# Designing a nanobody against a Shewanella DUF469 family protein

The target is a DUF469 family protein from Shewanella: MAQYYACKKSLIVTFRRKVMKLDKIDNKSKRLRKKLYLGEFAVFGFQLQCQLSCTTDSQYDAFTDELFVFLEAQQLCTVCGASKGRCDAIVLPEARYGAPEASAIAALKTWLENHSMVSEPMLGELQDLTYDEFEVV

The starting nanobody, numbered sequentially along its chain: QVQLQESGGGLVQAGGSLRLSCAASGTLDSSDNIGWYRQAPGKQREWVAGIYLFGLTRYADFVKGRFTISRDNAKNTVFLQMNSLKPEDTAVYYCNRLLFLSKEAGEPWGKGTQVTVSS

Predicted structure:
């Protein structure tokens, strides 16, 4: 069965609109820019992919719990799926706006590289979570 | 666990349209990745379309703009609108949870809904 995990902060409800052209941002009020995640109110995240040596549901649950704890310490959160020997995720700030800090991204990379159940960790480029397209594999 | 059930199939002439429904037994949210697959007799099950977080949609190349996947959270249902149907679209259509941002489906599969397109 496919398993989906999300941290307590959900940005998914707020990112339903993906068609607004960014070139019209100068004509929007501050309130509208906040609502539409435009300009200084953009939110950025990145895709994370890795292989997992997990074989049981409780091992997947343990991995995702550990990941959530680590991310929270870095003021990050995630929406992820962990099953069938892999983890696919989007990592994003706990804050409503902004981007993950470079130091937090580096710390996550190191944490994944040192995790006994993880192999082949790949972190994607930062992407605008509202207006950029994500890879589907 | 949310269970998914397919409906809306039937017999239709080439060029016609059908709308398939994938009804969930519980609440779907925008983080649920839901996809449609199809299987014709003697063929492998193949991915048709997926709807992902942030309203992202993806389609198999053979769709060529003829099908539209959508989600109605108030009805806990994902739809596949199928237009300009061709005889080669004849298959049993299934919906399923997708792995996160993936074309790969989970288990188990439902019974599906039969679509038959006559020439």

All structures and outcomes here are computed predictions, untested by experiment.

## Loop contacts with target I90, F15 and V136

Q: Is the L53V+L101W variant predicted to bind worse than the starting nanobody?

A: Yes, far worse. The original leucines, in CDR2 and CDR3, both rest against target I90, and the variant has no reliable placement. Tryptophan may be too bulky, though this round cannot separate the swaps.

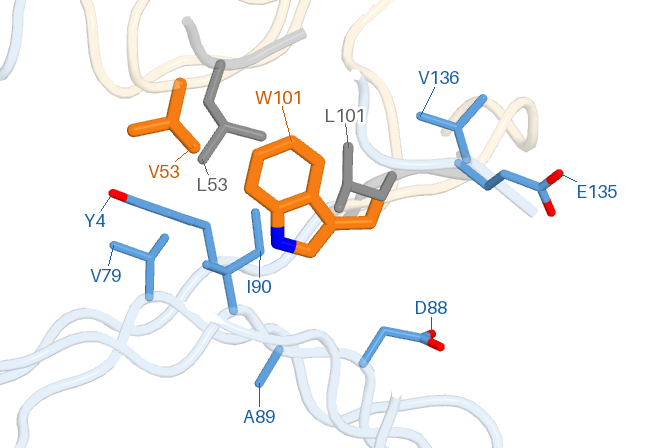
L53V+L101W near target V79, I90 and V136, with old side chains gray, new ones orange and target residues blue. Throughout, dashed lines are the polar contacts of just the one model drawn; the text counts only contacts that most of the models share.

Q: Is S30Y+Y52F predicted to make a stronger binder?

A: Yes, stronger. In CDR1, S30 only grazes target I12, while Y30 lies against target I12 and F15, plausibly burying more nonpolar surface. In CDR2, F52 keeps the contact with target V136 without tyrosine's hydroxyl. This variant becomes the parent sequence, the best so far and the base for further swaps.

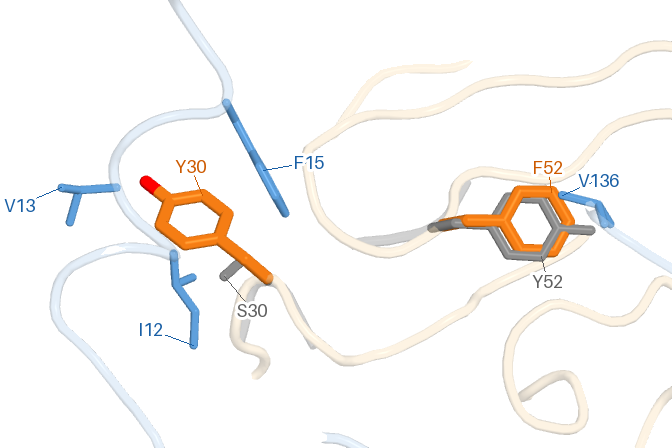
S30Y+Y52F with target I12, V13, F15 and V136.

Q: If the parent sequence carried Y30S+L101F, would predicted binding strengthen?

A: No, it would weaken sharply, with no dependable binding mode. The swaps remove the ring touching target I12 and F15 and enlarge L101, which sits on target I90 and shares a backbone hydrogen bond with target V137. Either could be costly.

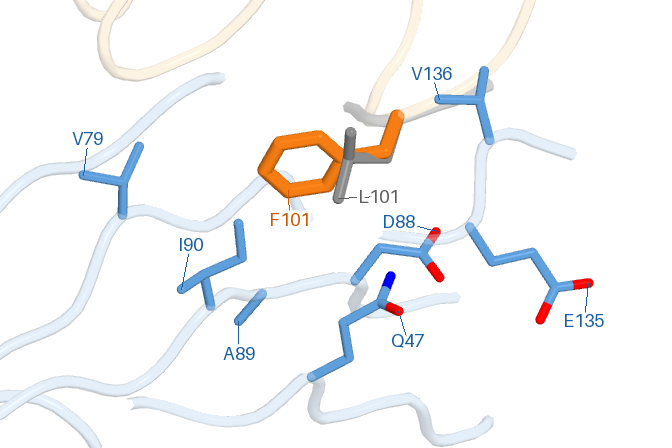
L101F with target Q47, I90 and V136.

## CDR3 on the target's strands, and the neighbouring loops

Q: Is G55L+F100V expected to bind worse than the parent sequence?

A: Yes, much worse, and the complex becomes uncertain. Binder F100 spreads over target Y4, V79, C80, G81, D88, A89 and I90, a surface valine is probably too short to cover. G55 only brushes target F15, but glycine's flexibility may help CDR2 turn.

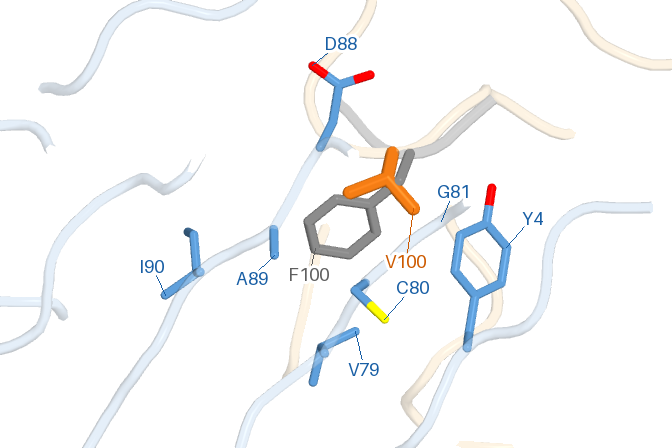
F100V with target Y4, V79, G81 and I90.

Q: Does F52T+G55T give a stronger modelled binder?

A: No, a far weaker one, without a convincing fit. Threonine replaces the ring against target V136 and puts a branched side chain where glycine had none, possibly straining CDR2.

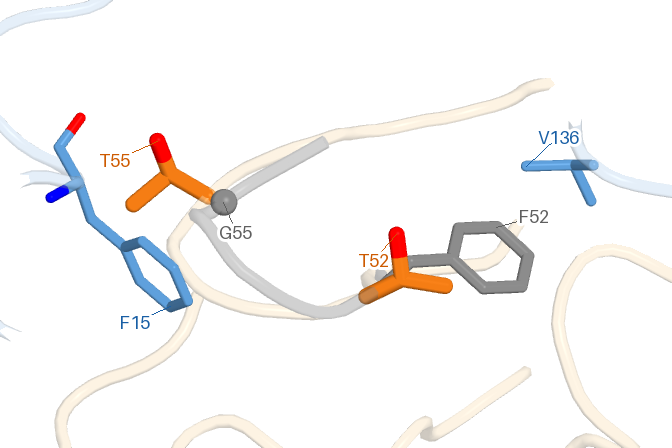
F52T+G55T laid onto the parent's pose, with target F15 and V136.

Q: With F100V+L101K, would computed binding get stronger?

A: No, it would fall steeply, and no trustworthy pose emerges. Valine again shrinks the side chain covering the target's strands, while lysine brings a charge to the spot beside nonpolar target I90. Burying that charge would likely be expensive.

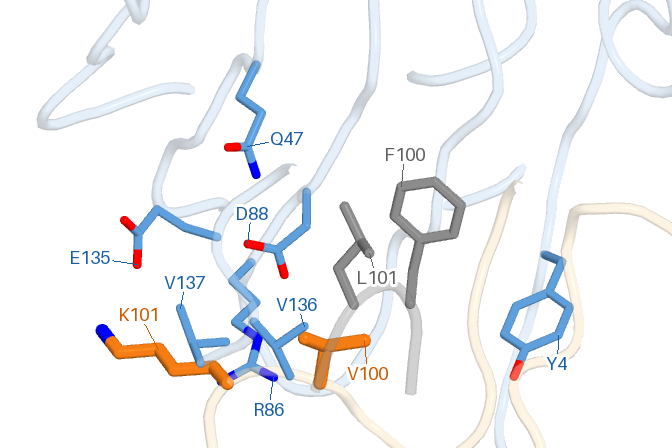
F100V+L101K laid onto the parent's pose, with target Y4, Q47, D88 and V137.

Q: Is N33L+L101Y predicted to bind worse?

A: Yes, far worse, with the placement unresolved. In the parent sequence, CDR1's N33 touches target Y4 and makes a backbone hydrogen bond to it. Leucine might disturb that, or tyrosine at 101 might crowd target I90.

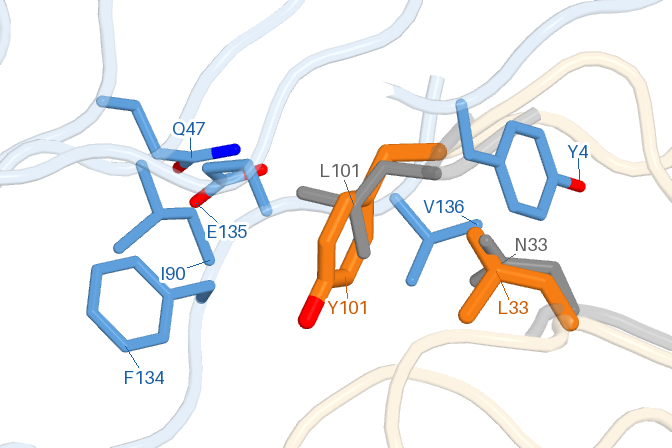
N33L+L101Y with target Y4, Q47 and I90.

Q: Is the F54Q+L98Y variant expected to be a stronger binder?

A: No, much weaker, with no credible pose. Binder F54 nestles against target F15 and F134, aromatic partners that probably suit polar glutamine poorly. L98 bonds to target Y4 through its backbone, so that contact says little about tyrosine's effect.

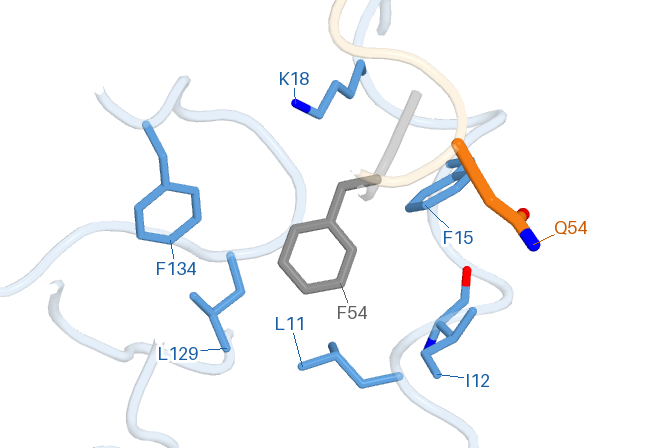
F54Q laid onto the parent's pose, with target F15, L129 and F134.

## Around the target's C-terminal tail and the interface rim

Q: If the binder carried L53V+K103R, would modelled binding strengthen?

A: Yes, it would. K103 only skims target V136 and V137, whereas R103 makes a backbone-to-backbone hydrogen bond with V137. Position 53 stays lightly engaged, but binder F54 gains target I90 while binder L56 loses target E133. The benefit may come from small loop shifts. Both swaps join the parent sequence, which suggests L101W is the larger problem in the first round.

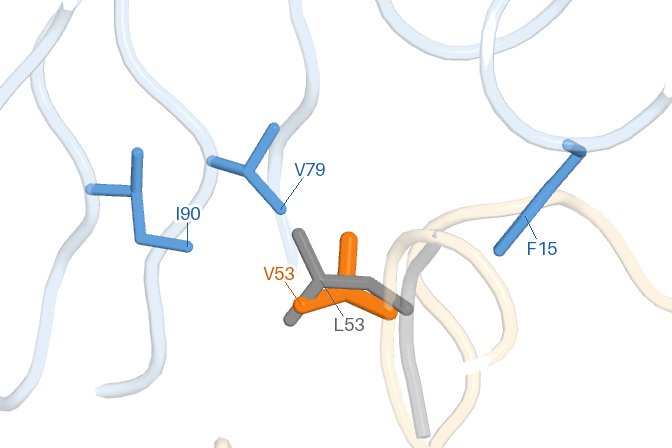
L53V with target F15, V79 and I90.

Q: Is D29T+A105D predicted to bind worse than this new parent?

A: Yes, far worse, and its position is uncertain. Binder D29 has no steady target contact and A105 only grazes target K84, so the contacts do not explain the loss.

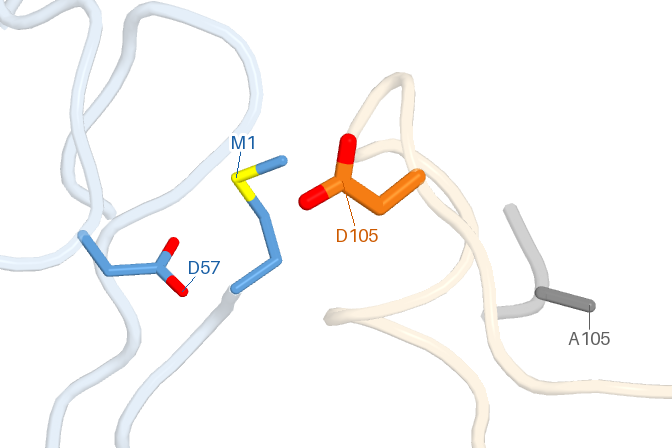
A105D laid onto the parent's pose, with target M1 and D57.

Q: Does F54I+L56I make a stronger predicted binder?

A: No, a much weaker one. F54 reaches target F15, I90, L129 and F134, but I54 keeps only I90. I56 retains leucine's contact with target F134. Elsewhere, binder V53 gains target V79, F100 loses target I90, and S102 loses its hydrogen bond to target R86. The missing ring at 54 is the likeliest cause.

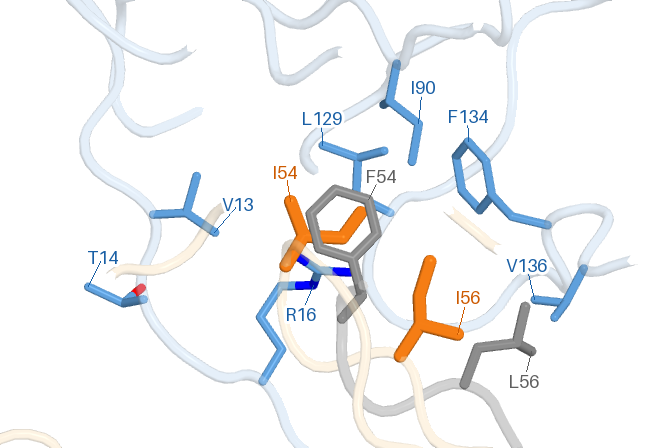
F54I+L56I with target I90, L129 and F134.

Q: Would Y30R+N33Y strengthen computed binding?

A: No, it would weaken it. In this parent, Y30 touches target A6 and hydrogen-bonds to the backbone of target C7. R30 instead leans on target Y4, as does Y33, where asparagine made only light contact. The added packing apparently fails to repay what is lost.

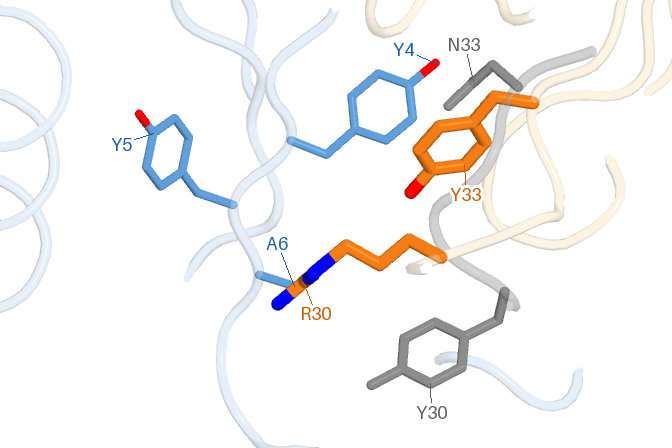
Y30R+N33Y with target Y4, Y5 and A6, the old binder laid onto the new pose.

## The CDR3 backbone and the CDR2 face

Q: Is L101V+S102A expected to bind worse?

A: Yes, much worse, with no reliable pose. Valine shortens the reach toward target I90, and alanine lacks the hydroxyl available to bond with target R86. Even conservative trimming seems costly here.

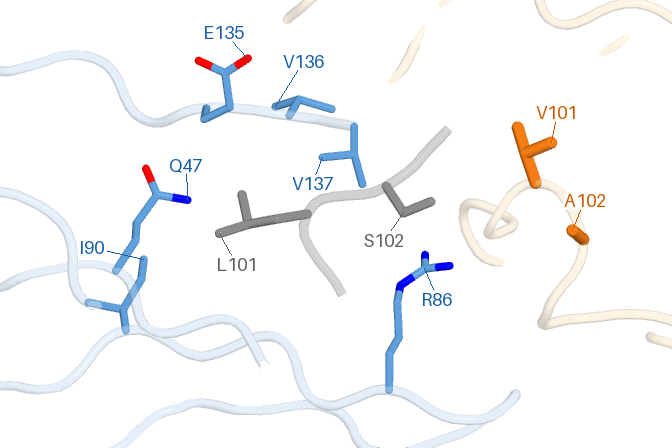
L101V+S102A laid onto the parent's pose, with target R86, I90 and V137.

Q: Is L99P+S102G modelled as a stronger binder?

A: No, far weaker, and the fit is unresolved. Binder L99 lies along target K84, and S102 bonds to target R86. Proline restricts the backbone while glycine loosens it, so the pair may reshape CDR3.

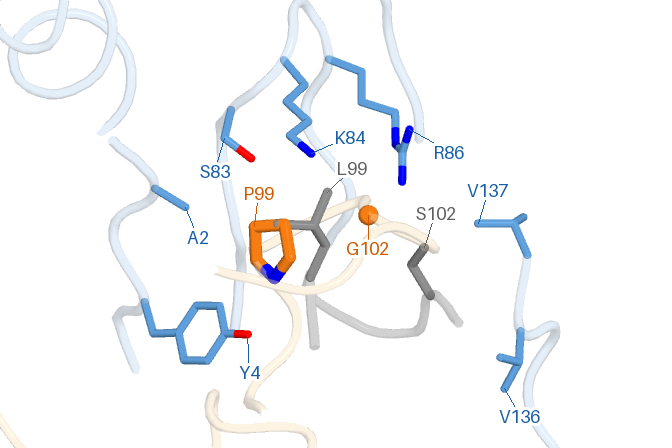
L99P+S102G laid onto the parent's pose, with target Y4, K84 and R86.

Q: If the binder carried D29N+F52I, would predicted binding improve?

A: No, it would drop sharply, leaving no clear binding mode. D29 has no stable partner, so suspicion falls on losing the ring against target V136. Isoleucine is hydrophobic too, hinting that shape matters.

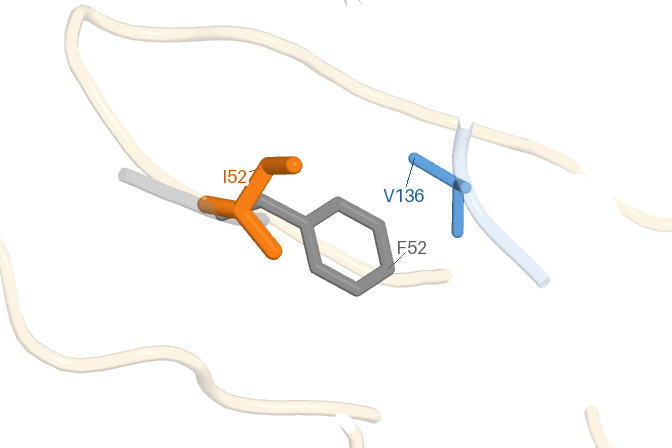
F52I laid onto the parent's pose, with target V136.

Q: Is F54W+S102V predicted to bind worse?

A: Yes, far worse, without a dependable placement. Tryptophan may overfill the space among target F15, I90, L129 and F134, and valine's side chain cannot hydrogen-bond to target R86.

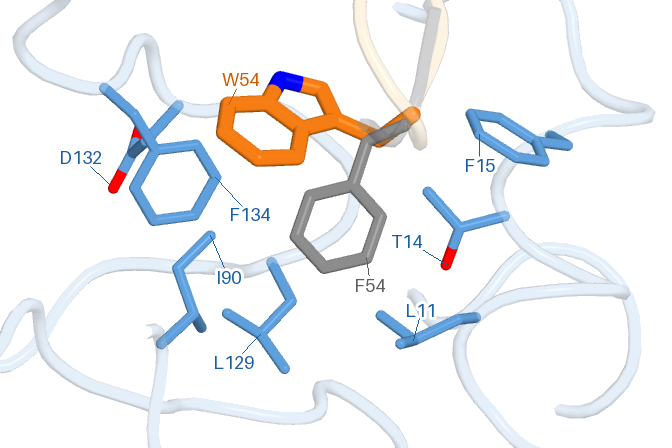
F54W laid onto the parent's pose, with target F15, I90, L129 and F134.

Q: Is L56F+F100M expected to be a stronger binder?

A: Yes, stronger. Where L56 touches target F134, F56 also reaches target R17, E133 and V136. M100 keeps target V79, C80, G81 and D88, giving up A89 and I90 but adding Y4. Binder V53 gains target V79 and L101 gains target Q47, while F54 loses target F134 and R58 loses target V136. A broad ring on the tail and a long, flexible chain on the strands may both help. The swaps are kept together.

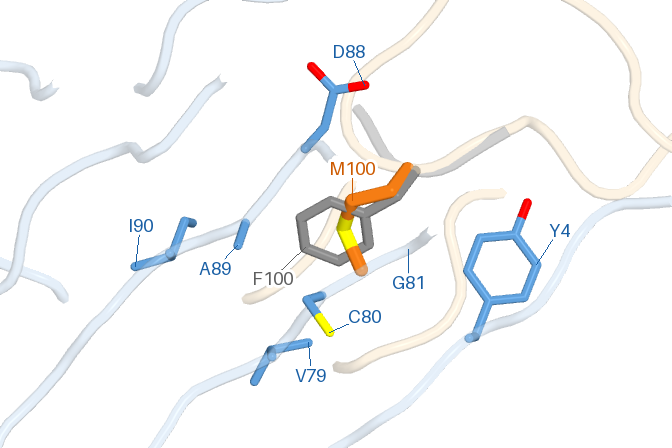
F100M with target Y4, V79, C80, G81 and D88.

## The whole interface

The best design carries S30Y+Y52F+L53V+L56F+F100M+K103R and is predicted to bind far better than the start, with a confidently modelled interface.

Its sequence: QVQLQESGGGLVQAGGSLRLSCAASGTLDYSDNIGWYRQAPGKQREWVAGIFVFGFTRYADFVKGRFTISRDNAKNTVFLQMNSLKPEDTAVYYCNRLLMLSREAGEPWGKGTQVTVSS

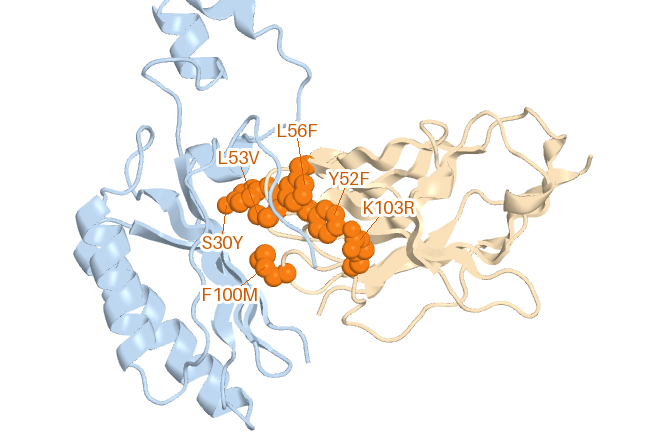
The final complex, target pale blue and binder pale orange, with side chains that differ from the start as orange spheres.

The predictions favor a hydrophobic CDR3 against the target's strands: a long side chain such as methionine or phenylalanine at 100, and leucine at 101 beside target I90. Backbone hydrogen bonds tie binder L98 and L99 to target Y4, and binder L101 and R103 to target V137.

In CDR2, they favor phenylalanines at 52, 54 and 56, covering target F15, I90 and the tail through V136. Salt bridges join binder R58 to target E133 and binder E104 to target K84, while CDR1's Y30 ends up against target V13.

Because the swaps come in pairs, single-position lessons remain inferences. Still, the predictions argue against valine at 100, replacing L101, G55 or S102, removing the rings at 52 or 54, and enlarging 54 to tryptophan.